The surface this binder covers, on a ketosteroid isomerase-related protein from the Terrabacteria group, runs from a helix through the loop that follows it and onto neighbouring strands. It offers nonpolar side chains and exposed backbone, with acidic residues at either end. The binder is a helical miniprotein of 84 residues.

Target sequence: MTKNQEFFQKVNEAFASGDVDFLMENLAEDIQWEMVGNQKIQGKESVMEMLEPMRGVTLKDYVTNNIITHGNVAVIEGKMTVPDDGKDKTYAFCDIYKLHKFKNGKIKELTAFLIEVDEA

Starting binder: SPQLAFAKRALRGEPSRPALEYLVFYVAAAPDQYAEIFAKENREESIRDLEEVIELAERSKNLTEEERERLIRGYRRILAELRQ

In silico complex, binder last:
Amino acid sequence: MTKNQEFFQKVNEAFASGDVDFLMENLAEDIQWEMVGNQKIQGKESVMEMLEPMRGVTLKDYVTNNIITHGNVAVIEGKMTVPDDGKDKTYAFCDIYKLHKFKNGKIKELTAFLIEVDEA
Amino acid sequence: SPQLAFAKRALRGEPSRPALEYLVFYVAAAPDQYAEIFAKENREESIRDLEEVIELAERSKNLTEEERERLIRGYRRILAELRQ
């Protein structure tokens, strides 16, 4: 397993467990976070504001299908199911990361796809 | 509670649209975990803060009606658990 594969496994775990501090330590100051079909967020402080609600929340039905790394780029892809008004909703996610440099980089770009899907 | 202080600022201020969406998503998705966090921090203070946050959500002009309904439902669930 490469160093970047290990790093993105930790990033994935941080999202699943609400480890906002780990995520914030590993964002570039000029990060751009695009929610495809919605908005782009520019800058680490604005991302920190967005992520605060997830702090300390463990997503119990969070399934990672693939973590793919190549150079300074990574993809984390999977599904999560959350309760919503007595029913479950399932979302497919596909998040594309770009580090500002290949080795020991910080996340400079994140392109996030989140799509509600039917539960299998 | 830091999370409730954040919620009050978000509902009063001008947070990014994604910040409001994340707030609605997580409160709707994990009310029981919020209740556990708040009970561990300070149950009585959190109850008072939640009552205030629900009032802010009812009046907030930054939420769609669907978002308002989801958020208030989540906060009322949290409040009910804390009062047990």

All structures and outcomes described here are computed predictions, plausible but untested by measurement. Each variant is made from, and compared with, the baseline, meaning the best design up to that point.

With Q to N at position 33 and Y to K at position 34 in place, predicted binding is weaker than for the baseline. Both residues, in the binder's third helix, keep their hydrogen bonds to the backbone of target T58 and P53, respectively. The shorter N33 no longer rests against target V57 and T58, and position 34 loses its ring. Either could account for the loss.

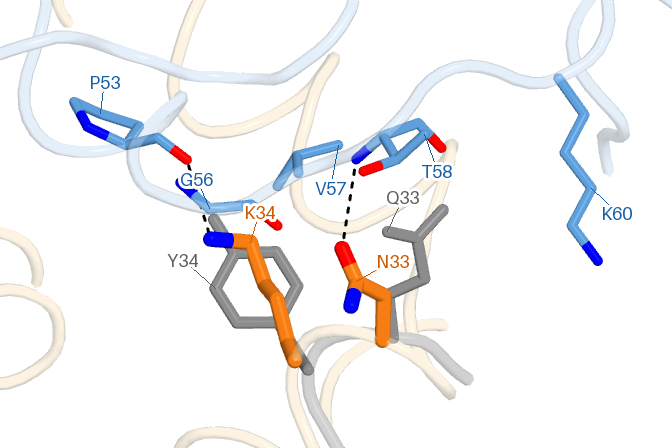
Q to N at position 33 and Y to K at position 34 near target P53, V57 and T58, with old side chains gray, new ones orange and target residues blue. Dashes in these pictures mark polar contacts in a single prediction; the text counts only contacts that most of the models share.

The variant with P to T at position 18 and Y to N at position 22 has a modelled grip no tighter or looser than before. These second-helix positions give up contact with target M35 and L51, but gain hydrogen bonds to target Q39 and the backbone of M50. The polar gains may offset the lost packing, and the baseline stands.

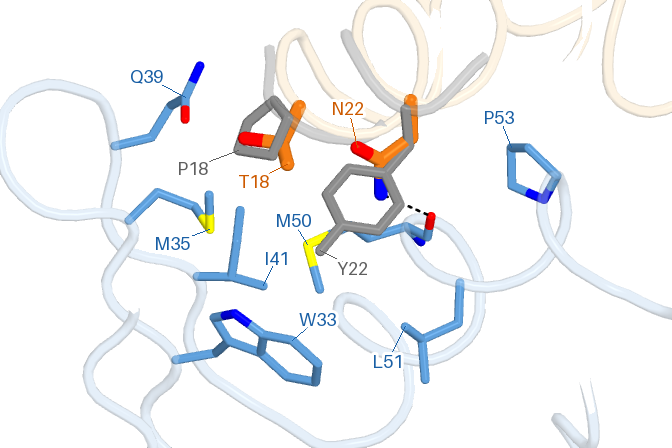
P to T at position 18 and Y to N at position 22, with target M35, Q39, I41 and M50.

I to E at position 37, set against the baseline, is predicted to be equivalent. The isoleucine, in the third helix, only grazes target R55 and G56, and the glutamate finds no lasting partner, so little seems to be at stake.

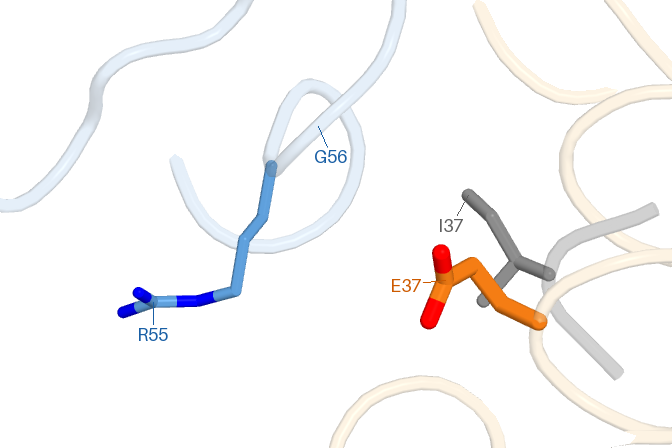
I to E at position 37, beside target R55 and G56.

In the presence of F to I at position 6 and R to A at position 17, computed binding appears unaffected. On the first helix, I6 still meets target E49 and E52 but misses P53. On the second, A17 hardly reaches target Q39, and binder P18 shifts from target M35, Q39 and I41 toward E49. The interface seems to tolerate this rearrangement.

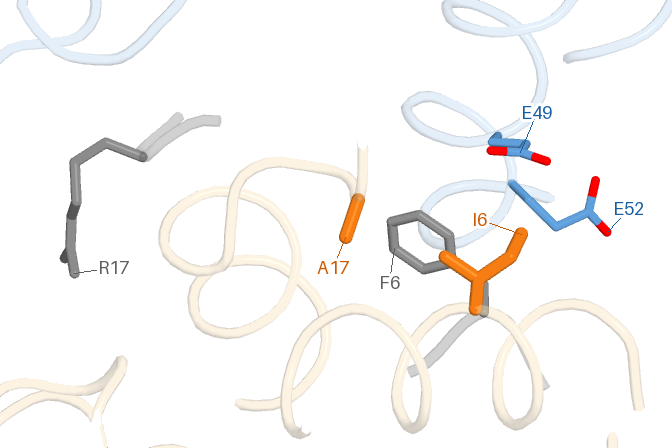
F to I at position 6 and R to A at position 17, with the old binder laid onto the new pose and target E49 and E52 drawn.

Y to R at position 34 probably brings a loss in predicted affinity. Arginine preserves the hydrogen bond to the backbone of target P53, but both it and binder Y26 lose contact with target V57. The hydrogen bond alone thus seems insufficient, and the tyrosine ring probably helps seat the binder on this nonpolar stretch.

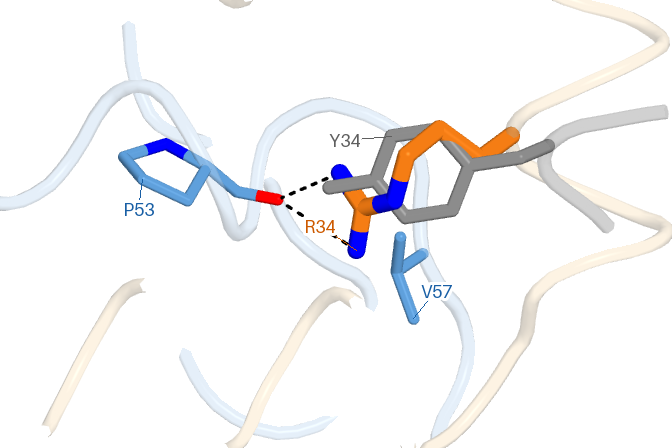
Y to R at position 34, with target P53 and V57.

With P to S at position 18, expected binding is about the same as for the baseline. Serine loses target M35 but stays against Q39, I41 and M50 and, like threonine, hydrogen-bonds to Q39. The exchange appears even, and the starting design remains the baseline.

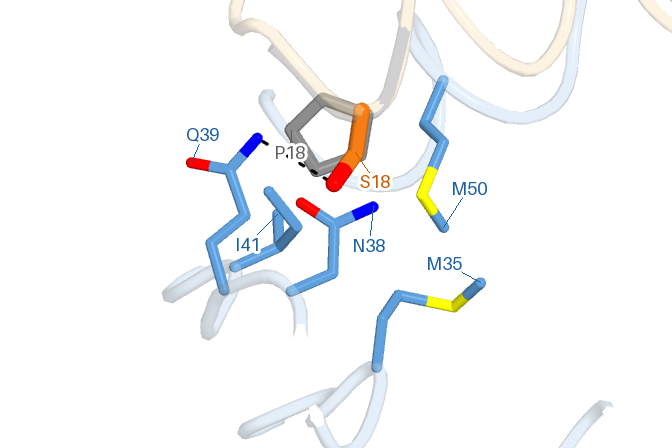
P to S at position 18, among target M35, Q39, I41 and M50.

The variant with A to Y at position 30 has a tighter predicted grip than before. From this binder loop, alanine scarcely reaches target V57. Tyrosine lies against target V57, L59 and P83 and hydrogen-bonds to the backbone of K60. Covering this nonpolar patch apparently outweighs the contacts that binder F25 and A29 lose with target M80 and V82. Y30 joins the baseline.

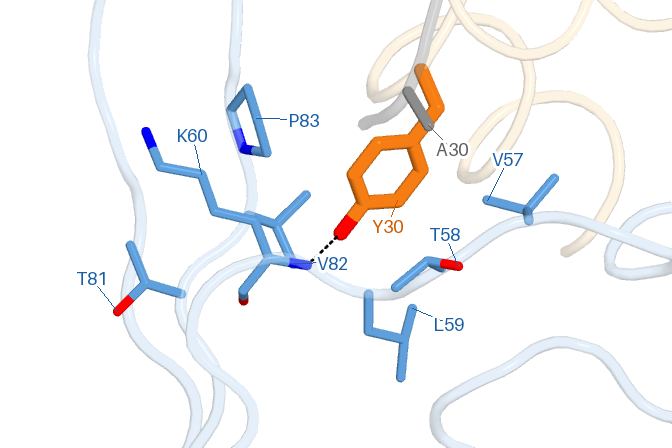
A to Y at position 30, with target V57, L59, K60 and P83.

Y to V at position 26, against this new baseline, is computed to be weaker. The tyrosine extends from the second helix across target P53, M54, V57 and L59, whereas valine reaches only V57 and is probably too small for the site. A salt bridge from binder R9 to target E49 also disappears.

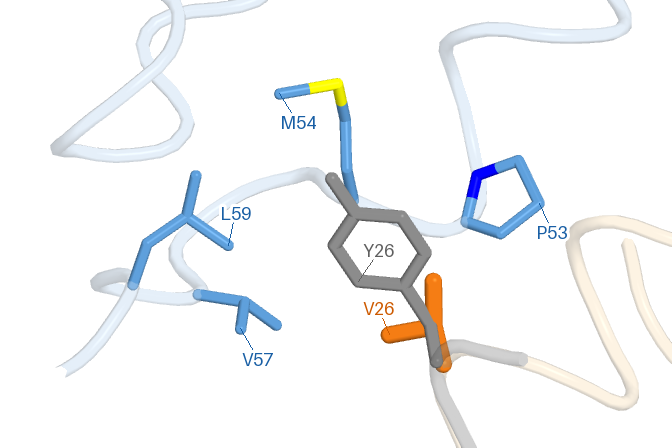
Y to V at position 26, facing target P53, M54, V57 and L59.

With R to K at position 73 present, modelled binding appears unaffected. Either side chain forms a salt bridge from the fifth helix to target D85, which suggests that the two positive groups are interchangeable here. The baseline keeps arginine.

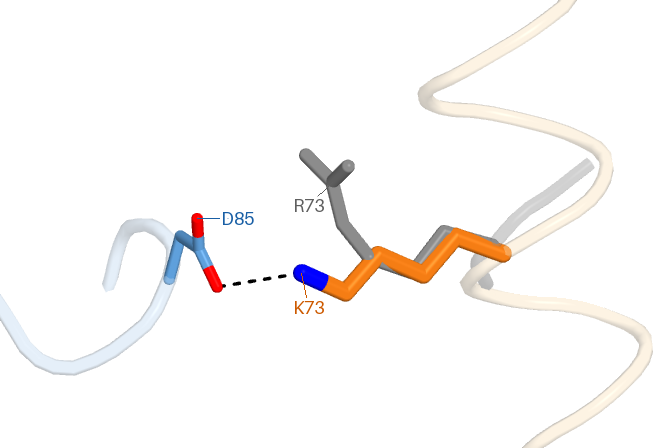
R to K at position 73, opposite target D85.

P to R at position 2 is probably a gain in predicted affinity. Proline, early in the first helix, only brushes target E52, while arginine lies along both E52 and R55. Its reach and the nearby acid may compensate for the like charge of target R55. Binder A19 also gains contact with target E49 as binder R9 loses its salt bridge there. R2 is carried forward.

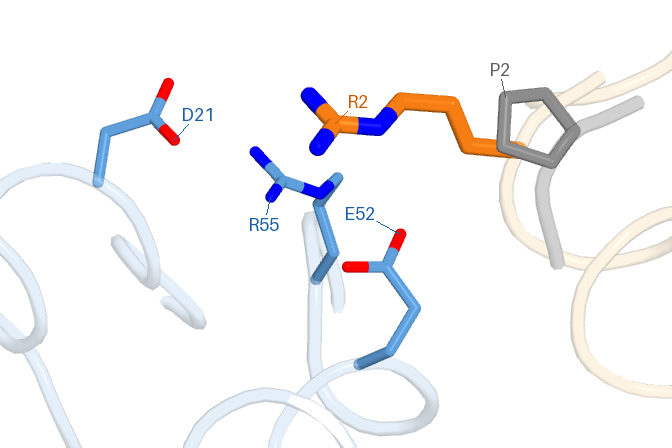
P to R at position 2, near target D21, E52 and R55.

With R to A at position 2 in place, predicted binding is weaker than for the baseline. Alanine, like proline, makes only glancing contact with target E52. This suggests that the preceding gain comes from the arginine side chain rather than from removing proline.

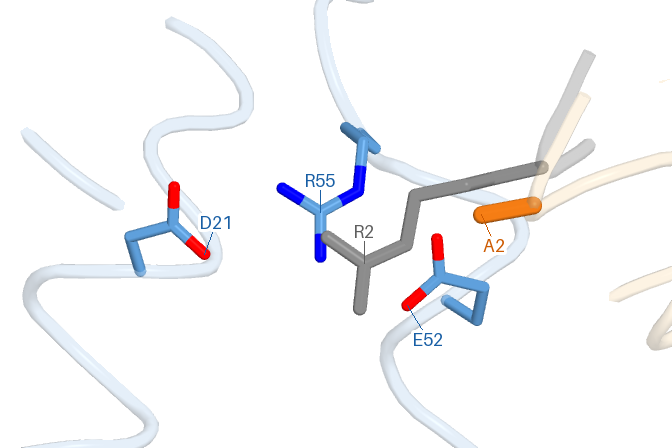
R to A at position 2, near target D21, E52 and R55.

The variant with Q to V at position 33 and I to K at position 37 has a far looser modelled grip. V33 still touches target V57 but loses both the packing and the backbone hydrogen bond at T58. K37 trades contact with target G56 for a hydrogen bond to the backbone of R55, and binder Y26 loses target L59. Losing the glutamine's polar anchor is a plausible cause, though the two changes cannot be separated.

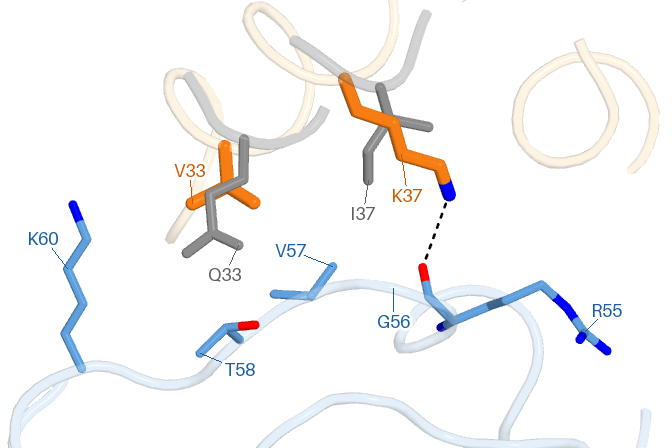
Q to V at position 33 and I to K at position 37, along target R55, G56, V57 and T58.

Y to L at position 30, compared with the baseline, is predicted to be much weaker. Leucine retains target V57 but not L59 or P83, and binder Y26 slips off target P53 and L59. The ring at position 30 may therefore steady its neighbour as well as make contacts of its own.

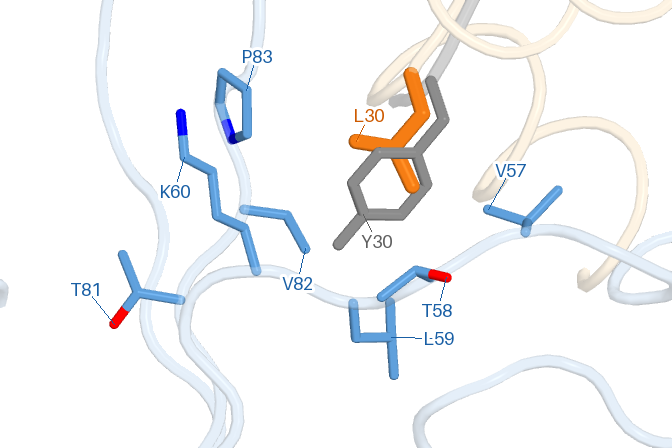
Y to L at position 30, with target V57, L59 and P83.

In the presence of Y to V at position 30, computed binding appears diminished. Valine likewise reaches only target V57, and binder Y26, Q33 and Y34 all lose some packing on the target loop. Nonpolar character alone seems not to replace tyrosine, although the contacts do not clearly explain why leucine fares worse than valine.

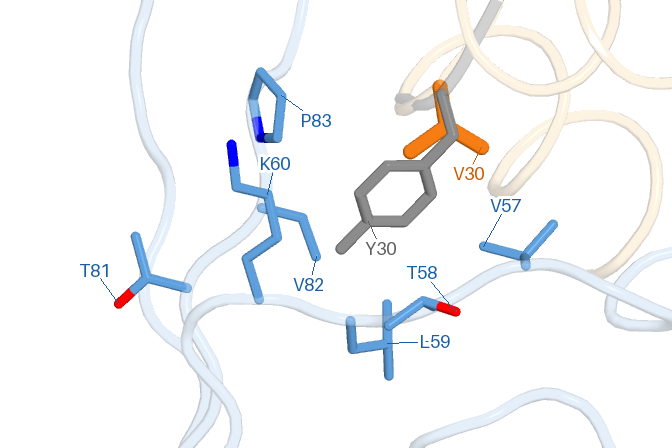
Y to V at position 30, with target V57, L59 and P83.

P to L at position 15 together with Y to N at position 22 probably raises predicted affinity. L15, in a binder loop, reaches target E49, where proline has no stable contact. N22 stays against target M50 and adds a hydrogen bond to its backbone. Elsewhere, binder Q3 and E21 lose hydrogen bonds to target R55 and N38, and binder Q33 loses packing on target T58. The earlier neutral pair containing N22 hints at a role for leucine, but neither change is tested alone. Both enter the baseline.

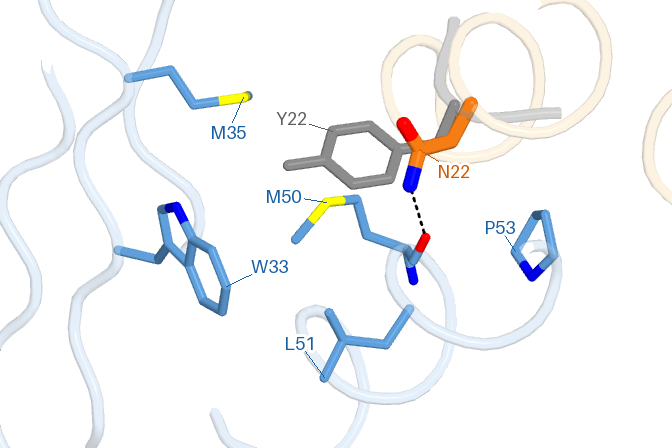
Y to N at position 22, with target M35, M50, L51 and P53.

With Q to L at position 3, expected binding is about the same as for the baseline. This first-helix residue gives up a hydrogen bond to the backbone of target E52 and only skims E52 and P53, while binder Q33 regains packing on target T58. The bond appears dispensable, but the change is not kept.

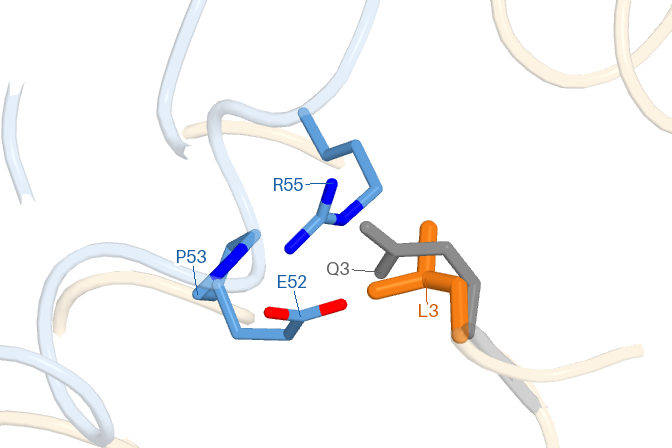
Q to L at position 3, beside target E52, P53 and R55.

The variant with Q to F at position 33 has a looser predicted grip than before. Phenylalanine lies against target G56 and V57, but its side chain cannot hydrogen-bond to the backbone of T58. Added nonpolar contact apparently does not repay that loss.

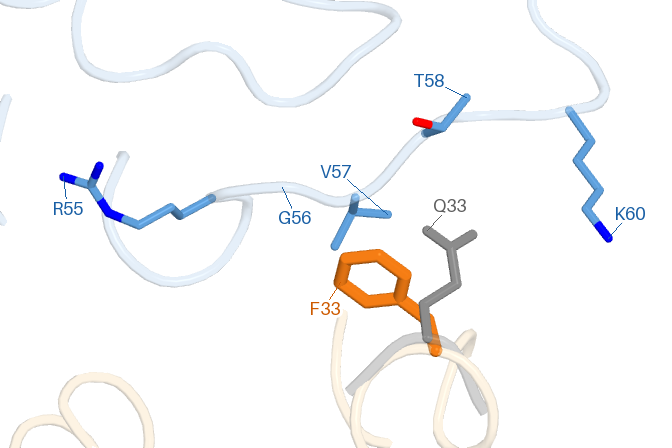
Q to F at position 33, with target G56, V57 and T58.

The best design overall combines P to R at position 2, P to L at position 15, Y to N at position 22 and A to Y at position 30. It is predicted to bind far better than the starting design, and its interface is modelled with confidence.

Final binder: SRQLAFAKRALRGELSRPALENLVFYVAAYPDQYAEIFAKENREESIRDLEEVIELAERSKNLTEEERERLIRGYRRILAELRQ

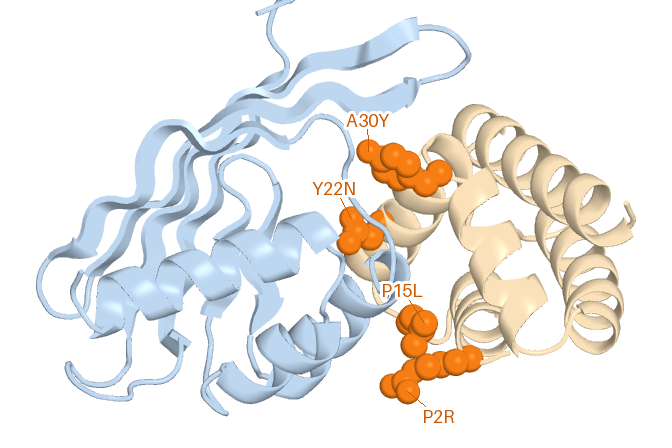
The final complex, with the target pale blue, the binder pale orange and side chains that differ from the start as orange spheres.

The predictions favor a binder that covers the target's nonpolar stretch of P53, M54, V57, L59 and P83 with aromatic side chains and hydrogen-bonds to the backbone alongside it. Tyrosines at binder positions 26, 30 and 34 fill this role, together with glutamine at 33, which reaches the backbone of target T58. Along the target helix, they favor arginine at binder position 2, which in the final model forms a salt bridge with target E52, and the pairing of leucine at 15 with asparagine at 22. Positive side chains at binder positions 70 and 73 meet target D84 and D85, with lysine serving as well as arginine at 73.

Binder positions 3, 6, 17 and 18 tolerate the changes tried, and 37 accepts glutamate. The changes to avoid, on these predictions, are smaller aliphatic residues at 26 or 30, a flexible cation in place of the ring at 34, and nonpolar residues at 33 that give up the backbone hydrogen bond.